A binder at this site must cover exposed hydrocarbon side chains while accommodating the charged and polar groups between them, on a surface built from helices and the loops near both ends of the chain. The target is small ribosomal subunit protein uS15, and the binder is a nanobody (VHH), numbered sequentially along its chain. All structures and changes in binding described here are computed, and none has been checked by experiment.

Target sequence: MYLSKENKKEIFKKHGKSESDTGSAEGQIALFTARINHLTKHLKNNHKDFNTERSLVMMVGKRKSLLNYLKNKDITRYREIIKKLNLRK

Starting nanobody: EVQLVESGGGLVQAGGSLRLSCAASGFTSTGDTMYWYRQAPGKEREWVAAILELNIPIYADSVKGRFTISRDNSKNTVYLQMNSLKPEDTAVYYCNVDLQRPGGYYDSYWGQGTQVTVSS

Backbone model:
């Protein structure tokens, strides 16, 4: 629904090289950002869903790892994705 | 203080149109994801549309093709243009934003809502 195939394609289209570029670091970081926001709202209404809370923590960690990967490999792309997604340290 | 104020709701005949506005203050909304949700009486609040980073619009299937989300950064305002309204669209419509806090997590902020009533 919120992250349907069509909505995921829009994310990869804008952040990757194409709507099918599902392997790009930028596309994956943007997808994790959307997922983190979605799970955050779910947990506000479902405080004791411990499996979803664990998933949220994992996704925050995976996004951080991808950001660190991009920072080490290409600082220019890292700075661009930080700006595009309004990410803060 | 973060505040979201919805306006533009009202009573409209089926097939009609309304434009909702969400005025944001206490933050600059240029890069943050902003959402419209709605809640009909006796039902859970449901997602309607979002405008993502880079102004990527996404929609729930039930409103796709009829509703358009947009953002005017000069006015710090998000809009929801609702066309071809149906009685099933009757709900309180809420504006929502997710703002990042340290550690890569988010806090969610909500407006008070604006009533939309579609009569047949």
């Amino acid at each position: 629904m919120y992250l349907s195939k069509e909505n995921k394609k829009e994310i990869f289209k804008k952040h990757g090289k194409s709507e099918s570029d599902t392997g790009s670091a930028e596309g994956q970081i943007a997808l994790f950002t959307a997922r983190i926001n979605h799970l955050t709202k779910h947990l506000k209404n479902n405080h004791k869903d411990f499996n979803t809370e664990r998933s949220l923590v994992m996704m925050v960690g995976k996004r951080k790892s991808l950001l660190n990967y991009l920072k080490n490999k290409d600082i220019t792309r890292y700075r661009e994705i930080i700006k595009k997604l309004n990410l803060r340290k | 203080e973060v505040q979201l104020v919805e306006s533009g709701g009202g009573l409209v005949q089926a097939g009609g149109s309304l434009r909702l506005s969400c005025a944001a203050s206490g933050f600059t909304s240029t890069g943050d994801t902003m959402y419209w949700y709605r809640q009909a009486p006796g039902k859970e609040r449901e997602w309607v549309a979002a405008i993502l980073e880079l102004n990527i619009p996404i929609y729930a299937d039930s409103v796709k093709g009829r509703f358009t989300i947009s953002r005017d950064n000069s006015k710090n305002t998000v809009y929801l243009q609702m066309n071809s309204l149906k009685p099933e669209d009757t709900a309180v419509y809420y504006c929502n934003v997710d703002l990042q806090r340290p550690g890569g997590y988010y806090d969610s902020y909500w407006g008070q809502g604006t009533q939309v009533t579609v009569s047949s």

In the starting model, the binder's CDR2 lies along target N7, E10, I11, K14, H15, K84 and L85. CDR3 reaches target I36, N37, K41, L56, V60, R63, L87 and R88, while CDR1 and the framework meet the target near Y2 and K41. Each candidate is compared with the parent sequence, meaning the best design up to that point. Edited positions always belong to the binder.

## Candidate 1

The edits I to T at position 58 and G to D at position 103 are predicted to weaken binding greatly. In the parent, I58 rests against target Y2 and N7, and G103 grazes target V60. The candidate has no reliable placement, so its contacts are unknown. Losing hydrocarbon at one site or bringing charge near a valine at the other could be responsible.

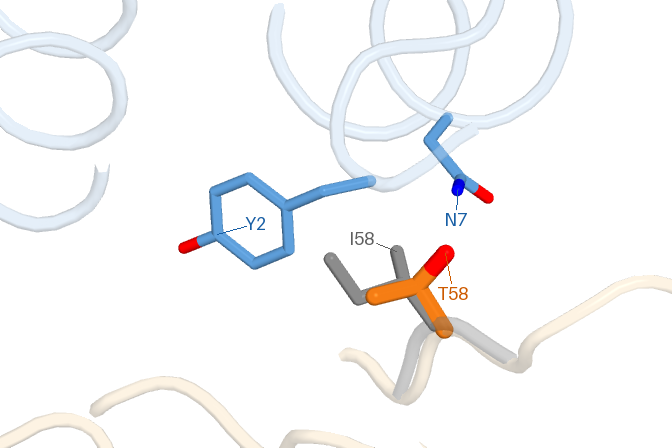
I to T at position 58 is overlaid on the parent pose near target Y2 and N7, with the old side chain gray, the new one orange and target residues blue. In every panel, a dashed line is a polar contact in that particular model; the text goes by what most predictions agree on, which may be fewer bonds.

## Candidate 2

With I to D at position 56, I to Y at position 58 and G to V at position 103, predicted affinity decreases sharply. No dependable complex emerges. I56 originally lies against target E10 and K14, where an aspartate might attract the lysine but repel the glutamate. The other edits add bulk near target Y2 and V60.

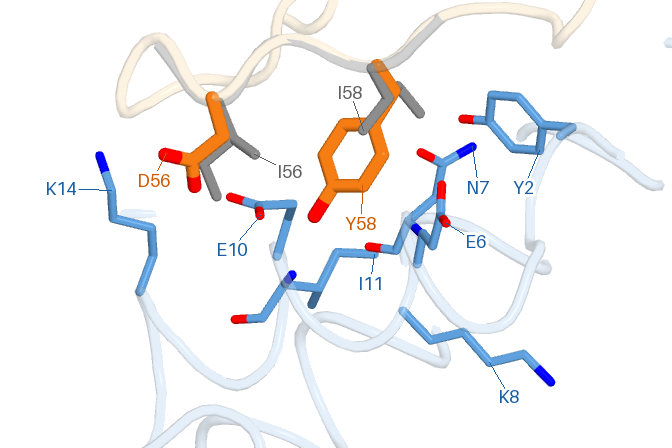
I to Y at position 58 and I to D at position 56 are overlaid on the parent pose near target Y2, N7, E10 and K14.

## Candidate 3

Combining D to S at position 98 with Y to F at position 105 is predicted to strengthen binding. S98 stays against target N37 and replaces the salt bridge to target K41 with a hydrogen bond. F105 keeps target L56 and V60 and adds V57, an aliphatic patch that plausibly suits a ring without a hydroxyl. Binder E53 gains target H15, and binder S108 meets K41 as W110 leaves it. Neither edit can be credited alone, and both enter the parent sequence.

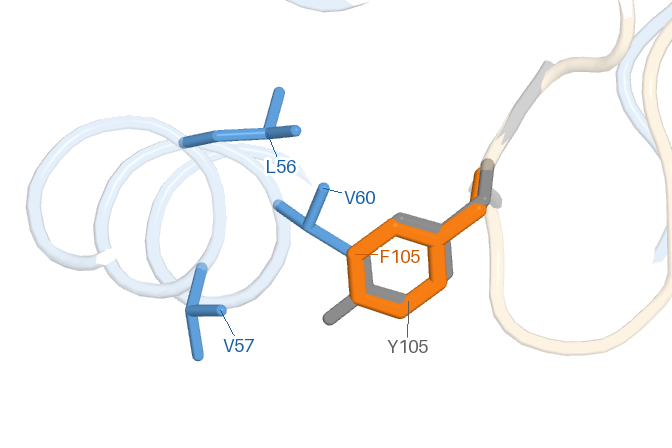
Y to F at position 105 is shown with target L56, V57 and V60.

## Candidate 4

Y to K at position 59 together with S to N at position 98 scores far below the parent sequence in predicted affinity. The backbone hydrogen bond from position 59 to target N7 fades to a marginal contact. N98 hydrogen-bonds to target N37 but gives up K41, and CDR2 loses contacts with target I11 and H15. The new contacts apparently fail to offset these losses.

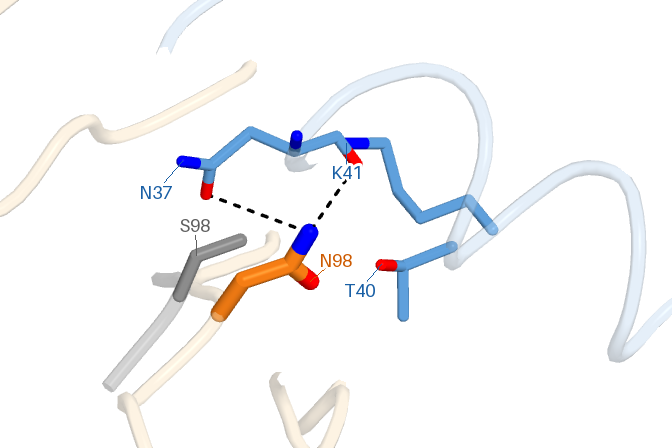
S to N at position 98 is shown with target N37, T40 and K41.

## Candidate 5

Predicted affinity decreases with T to Q at position 33 and L to Y at position 54. Q33 forms a hydrogen bond to target N37, which threonine only brushed, and Y54 extends from target K84 to K14 and H15. Binder S108 loses target K41, but the contacts do not readily explain the decline.

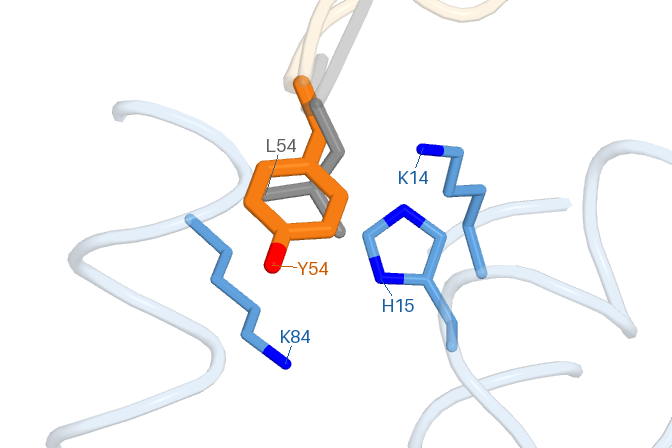
L to Y at position 54 is shown with target K14, H15 and K84.

## Candidate 6

Y to I at position 59, G to N at position 104 and Y to F at position 106 are predicted to weaken binding severely. The model cannot place this binder with confidence. In the parent, the G104 backbone and Y106 both hydrogen-bond to target R63. Phenylalanine lacks the hydroxyl and asparagine restricts the backbone, so this pairing may suffer, although position 59 could also contribute.

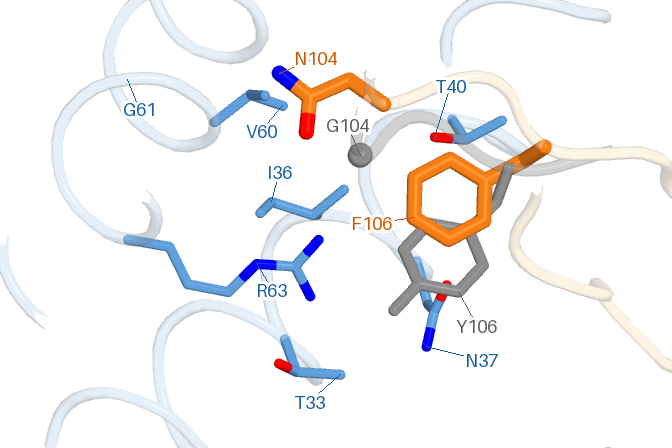
Y to F at position 106 and G to N at position 104 are overlaid on the parent pose near target I36, N37 and R63.

## Candidate 7

A large decrease in predicted affinity follows T to I at position 33, E to D at position 53 and L to V at position 54. The binding geometry becomes uncertain. Parent E53 hydrogen-bonds to target H15 and touches K84 and L85, with L54 also against K84. Both CDR2 replacements are shorter and may fall short of these partners.

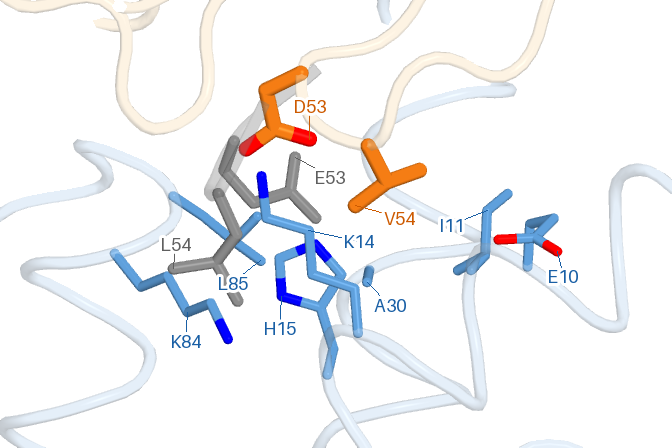
E to D at position 53 and L to V at position 54 are shown with target H15, K84 and L85.

## Candidate 8

The candidate carrying E to Y at position 53, F to Y at position 105 and Y to N at position 106 scores far below its parent in computed binding. It adopts no well-defined pose. Asparagine probably cannot both cover target I36 and reach R63 as Y106 does, and a ring at position 53 may fit poorly beside target H15 and L85.

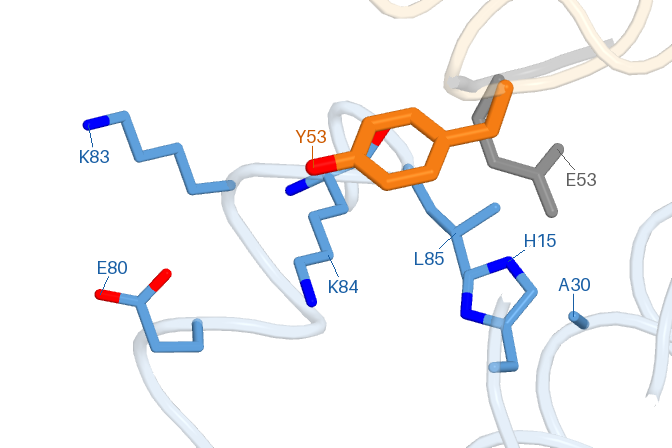
E to Y at position 53 is overlaid on the parent pose near target H15, K84 and L85.

## Candidate 9

E to H at position 53 and I to E at position 56 are predicted to weaken binding substantially. No trustworthy arrangement is found. Parent I56 covers target E10, I11 and K14, so glutamate would put a charge beside both a like charge and a nonpolar side chain. The accompanying edit removes the carboxylate that pairs with target H15.

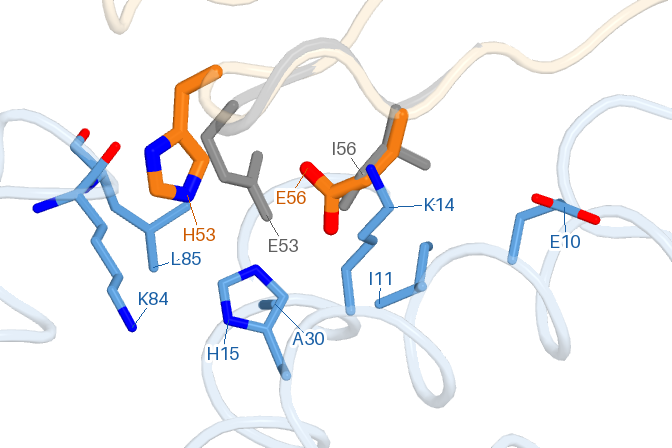
E to H at position 53 and I to E at position 56 are overlaid on the parent pose near target E10, I11, K14 and H15.

## Candidate 10

With E to I at position 53, F to L at position 105 and S to D at position 108, predicted affinity decreases steeply. The binder takes a different pose: I53 meets target V57, L105 has no persistent partner, and D108 forms a salt bridge with target K48. These contacts describe a relocated binder and say little about each edit's fit at the original site.

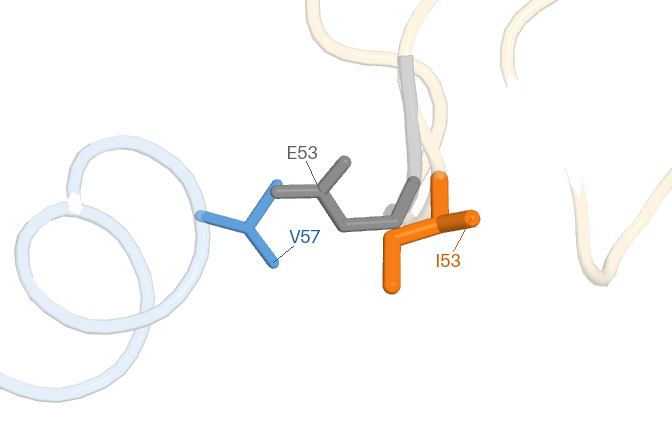
E to I at position 53 is shown with target V57, with the parent binder overlaid on the new pose.

## Candidate 11

Q to K at position 100 plus F to Y at position 105 is predicted to weaken binding markedly. The complex is poorly defined. Parent Q100 touches target L87 and hydrogen-bonds to the R88 backbone, so lysine would bring positive charge near an arginine. The starting design holds a pose with Y105, which casts suspicion on K100 without isolating it.

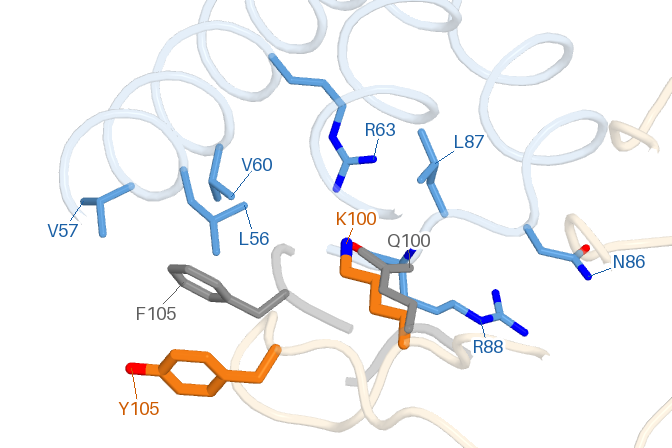
Q to K at position 100 and F to Y at position 105 are overlaid on the parent pose near target L56, V57, V60, L87 and R88.

## Candidate 12

Predicted affinity decreases greatly on combining S to T at position 29, G to A at position 103 and F to S at position 105. The binder's position is unresolved. S29 has no lasting target contact and G103 only a faint one, making the loss of the ring over target L56, V57 and V60 a likely cause. Alanine might also constrain the loop.

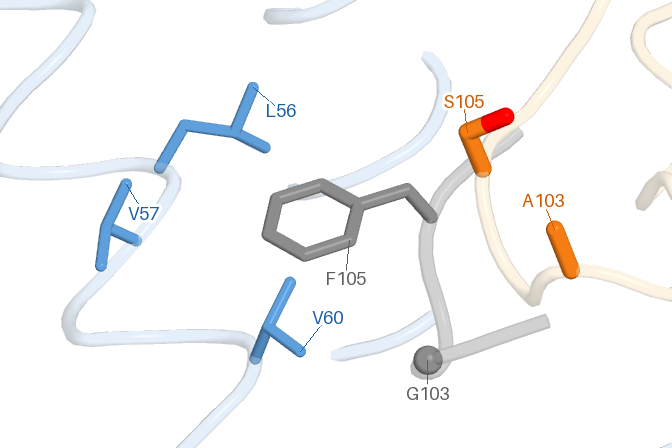
F to S at position 105 and G to A at position 103 are overlaid on the parent pose near target L56, V57 and V60.

## Candidate 13

Y to D at position 35 with L to Y at position 52 scores far below the parent sequence in modelled affinity. D35 forms a salt bridge with target K41 but loses target Y2. Y52 leaves the leucine's partner, target I11, to touch A34 and hydrogen-bond to Y2. Despite gains elsewhere, binder S98 loses its bond to K41 and E53 its packing against target H15. The rearrangement appears costly, but either edit could drive it.

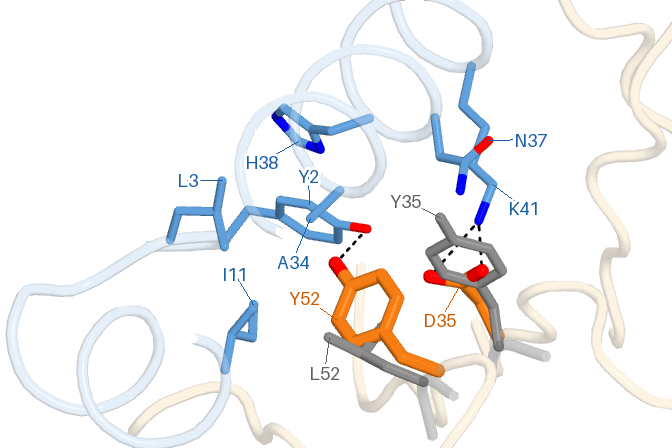
Y to D at position 35 and L to Y at position 52 are shown with target Y2, I11, A34 and K41.

## Candidate 14

Y to H at position 35 and G to P at position 104 are predicted to weaken binding by a wide margin. No credible pose is obtained. Proline lacks an amide hydrogen and stiffens the backbone that bonds to target R63, while histidine may not reproduce the contacts of Y35 with target Y2 and K41.

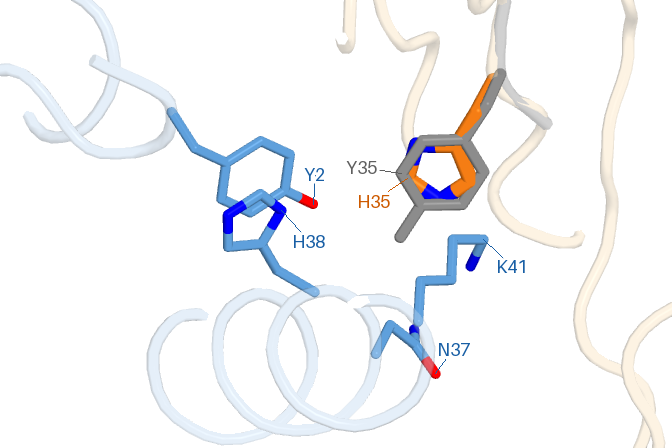
Y to H at position 35 is overlaid on the parent pose near target Y2 and K41.

## Candidate 15

For Y to F at position 35 and E to N at position 53, predicted affinity decreases sharply. The docking is again uncertain. Phenylalanine removes the hydroxyl available to target Y2, and asparagine shortens and neutralizes the side chain facing target H15. Either loss could matter.

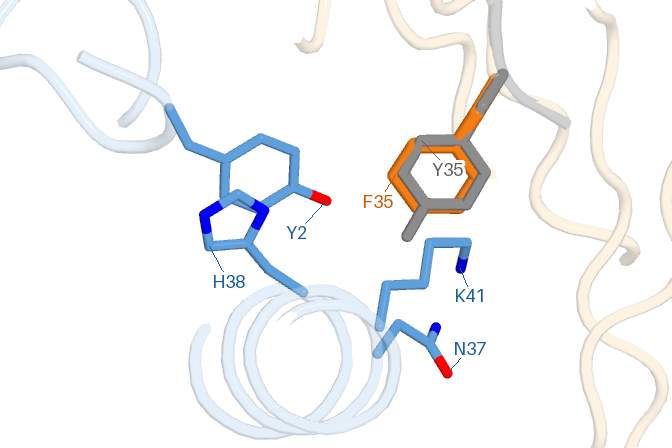
Y to F at position 35 is overlaid on the parent pose near target Y2 and K41.

## Candidate 16

D to T at position 32, Y to D at position 35 and S to Q at position 108 score above the parent sequence in predicted affinity. T32 gives up the hydrogen bond to target N86. D35 both hydrogen-bonds to target Y2 and forms a salt bridge with K41, while Q108 spans target T40 and K41. Binder T33 bonds to target N37, and W47 and A50 gain M1 and Y2, respectively. Binder E53 loses target H15, and N96 loses its hydrogen bond to K41.

All three edits enter the parent sequence. Since D35 also occurs in candidate 13, that decline may stem from Y52, although the edits at positions 32 and 108 could be compensating here.

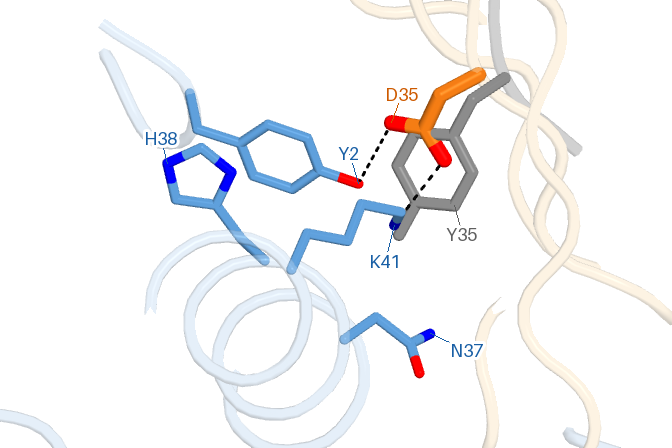
Y to D at position 35 is shown with target Y2, N37, H38 and K41.

## Candidate 17

L to F at position 54 and P to K at position 57 are predicted to weaken binding heavily. The model settles on no secure placement. Parent L54 lies against target H15 and K84, and P57 skims target E10. A bulkier ring or the loss of proline's rigidity could disturb CDR2.

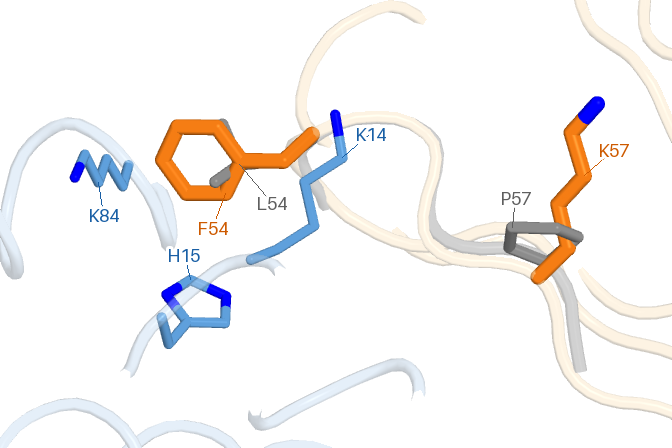
L to F at position 54 and P to K at position 57 are overlaid on the parent pose near target K14, H15 and K84.

## Final design and site preferences

Candidate 16 is the best overall, carrying T32, D35, S98, F105 and Q108. It scores far above the starting design in predicted affinity, and its modelled interface is moderately confident.

Final nanobody: EVQLVESGGGLVQAGGSLRLSCAASGFTSTGTTMDWYRQAPGKEREWVAAILELNIPIYADSVKGRFTISRDNSKNTVYLQMNSLKPEDTAVYYCNVSLQRPGGFYDQYWGQGTQVTVSS

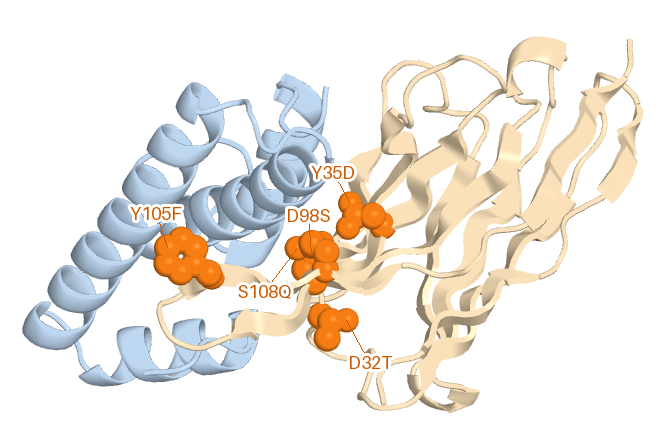
The final complex is shown with the target pale blue, the binder pale orange and side chains that differ from the start as orange spheres.

Because every candidate combines edits, preferences at single positions remain inferences. The predictions favor polar partners around target K41: an acid at binder position 35 that also bonds to target Y2, a small hydroxyl at 98 and glutamine at 108. They favor phenylalanine at 105 over target L56, V57 and V60, with G104 and Y106 retained for target R63 and Q100 for the R88 backbone. In CDR2, they favor aliphatic side chains at 52, 54, 56 and 58 along target Y2, I11, K14, H15 and K84, with glutamate kept at 53 beside target L85.

The predictions disfavor combinations that put acids at 56, aromatic rings at 52 or 54, lysine at 100 or a nonaromatic residue at 105, or that replace the glycines at 103 and 104. Added contacts alone do not ensure higher predicted affinity, and the favored designs adjust the surroundings of target K41 while preserving the nonpolar contacts of CDR2 and CDR3.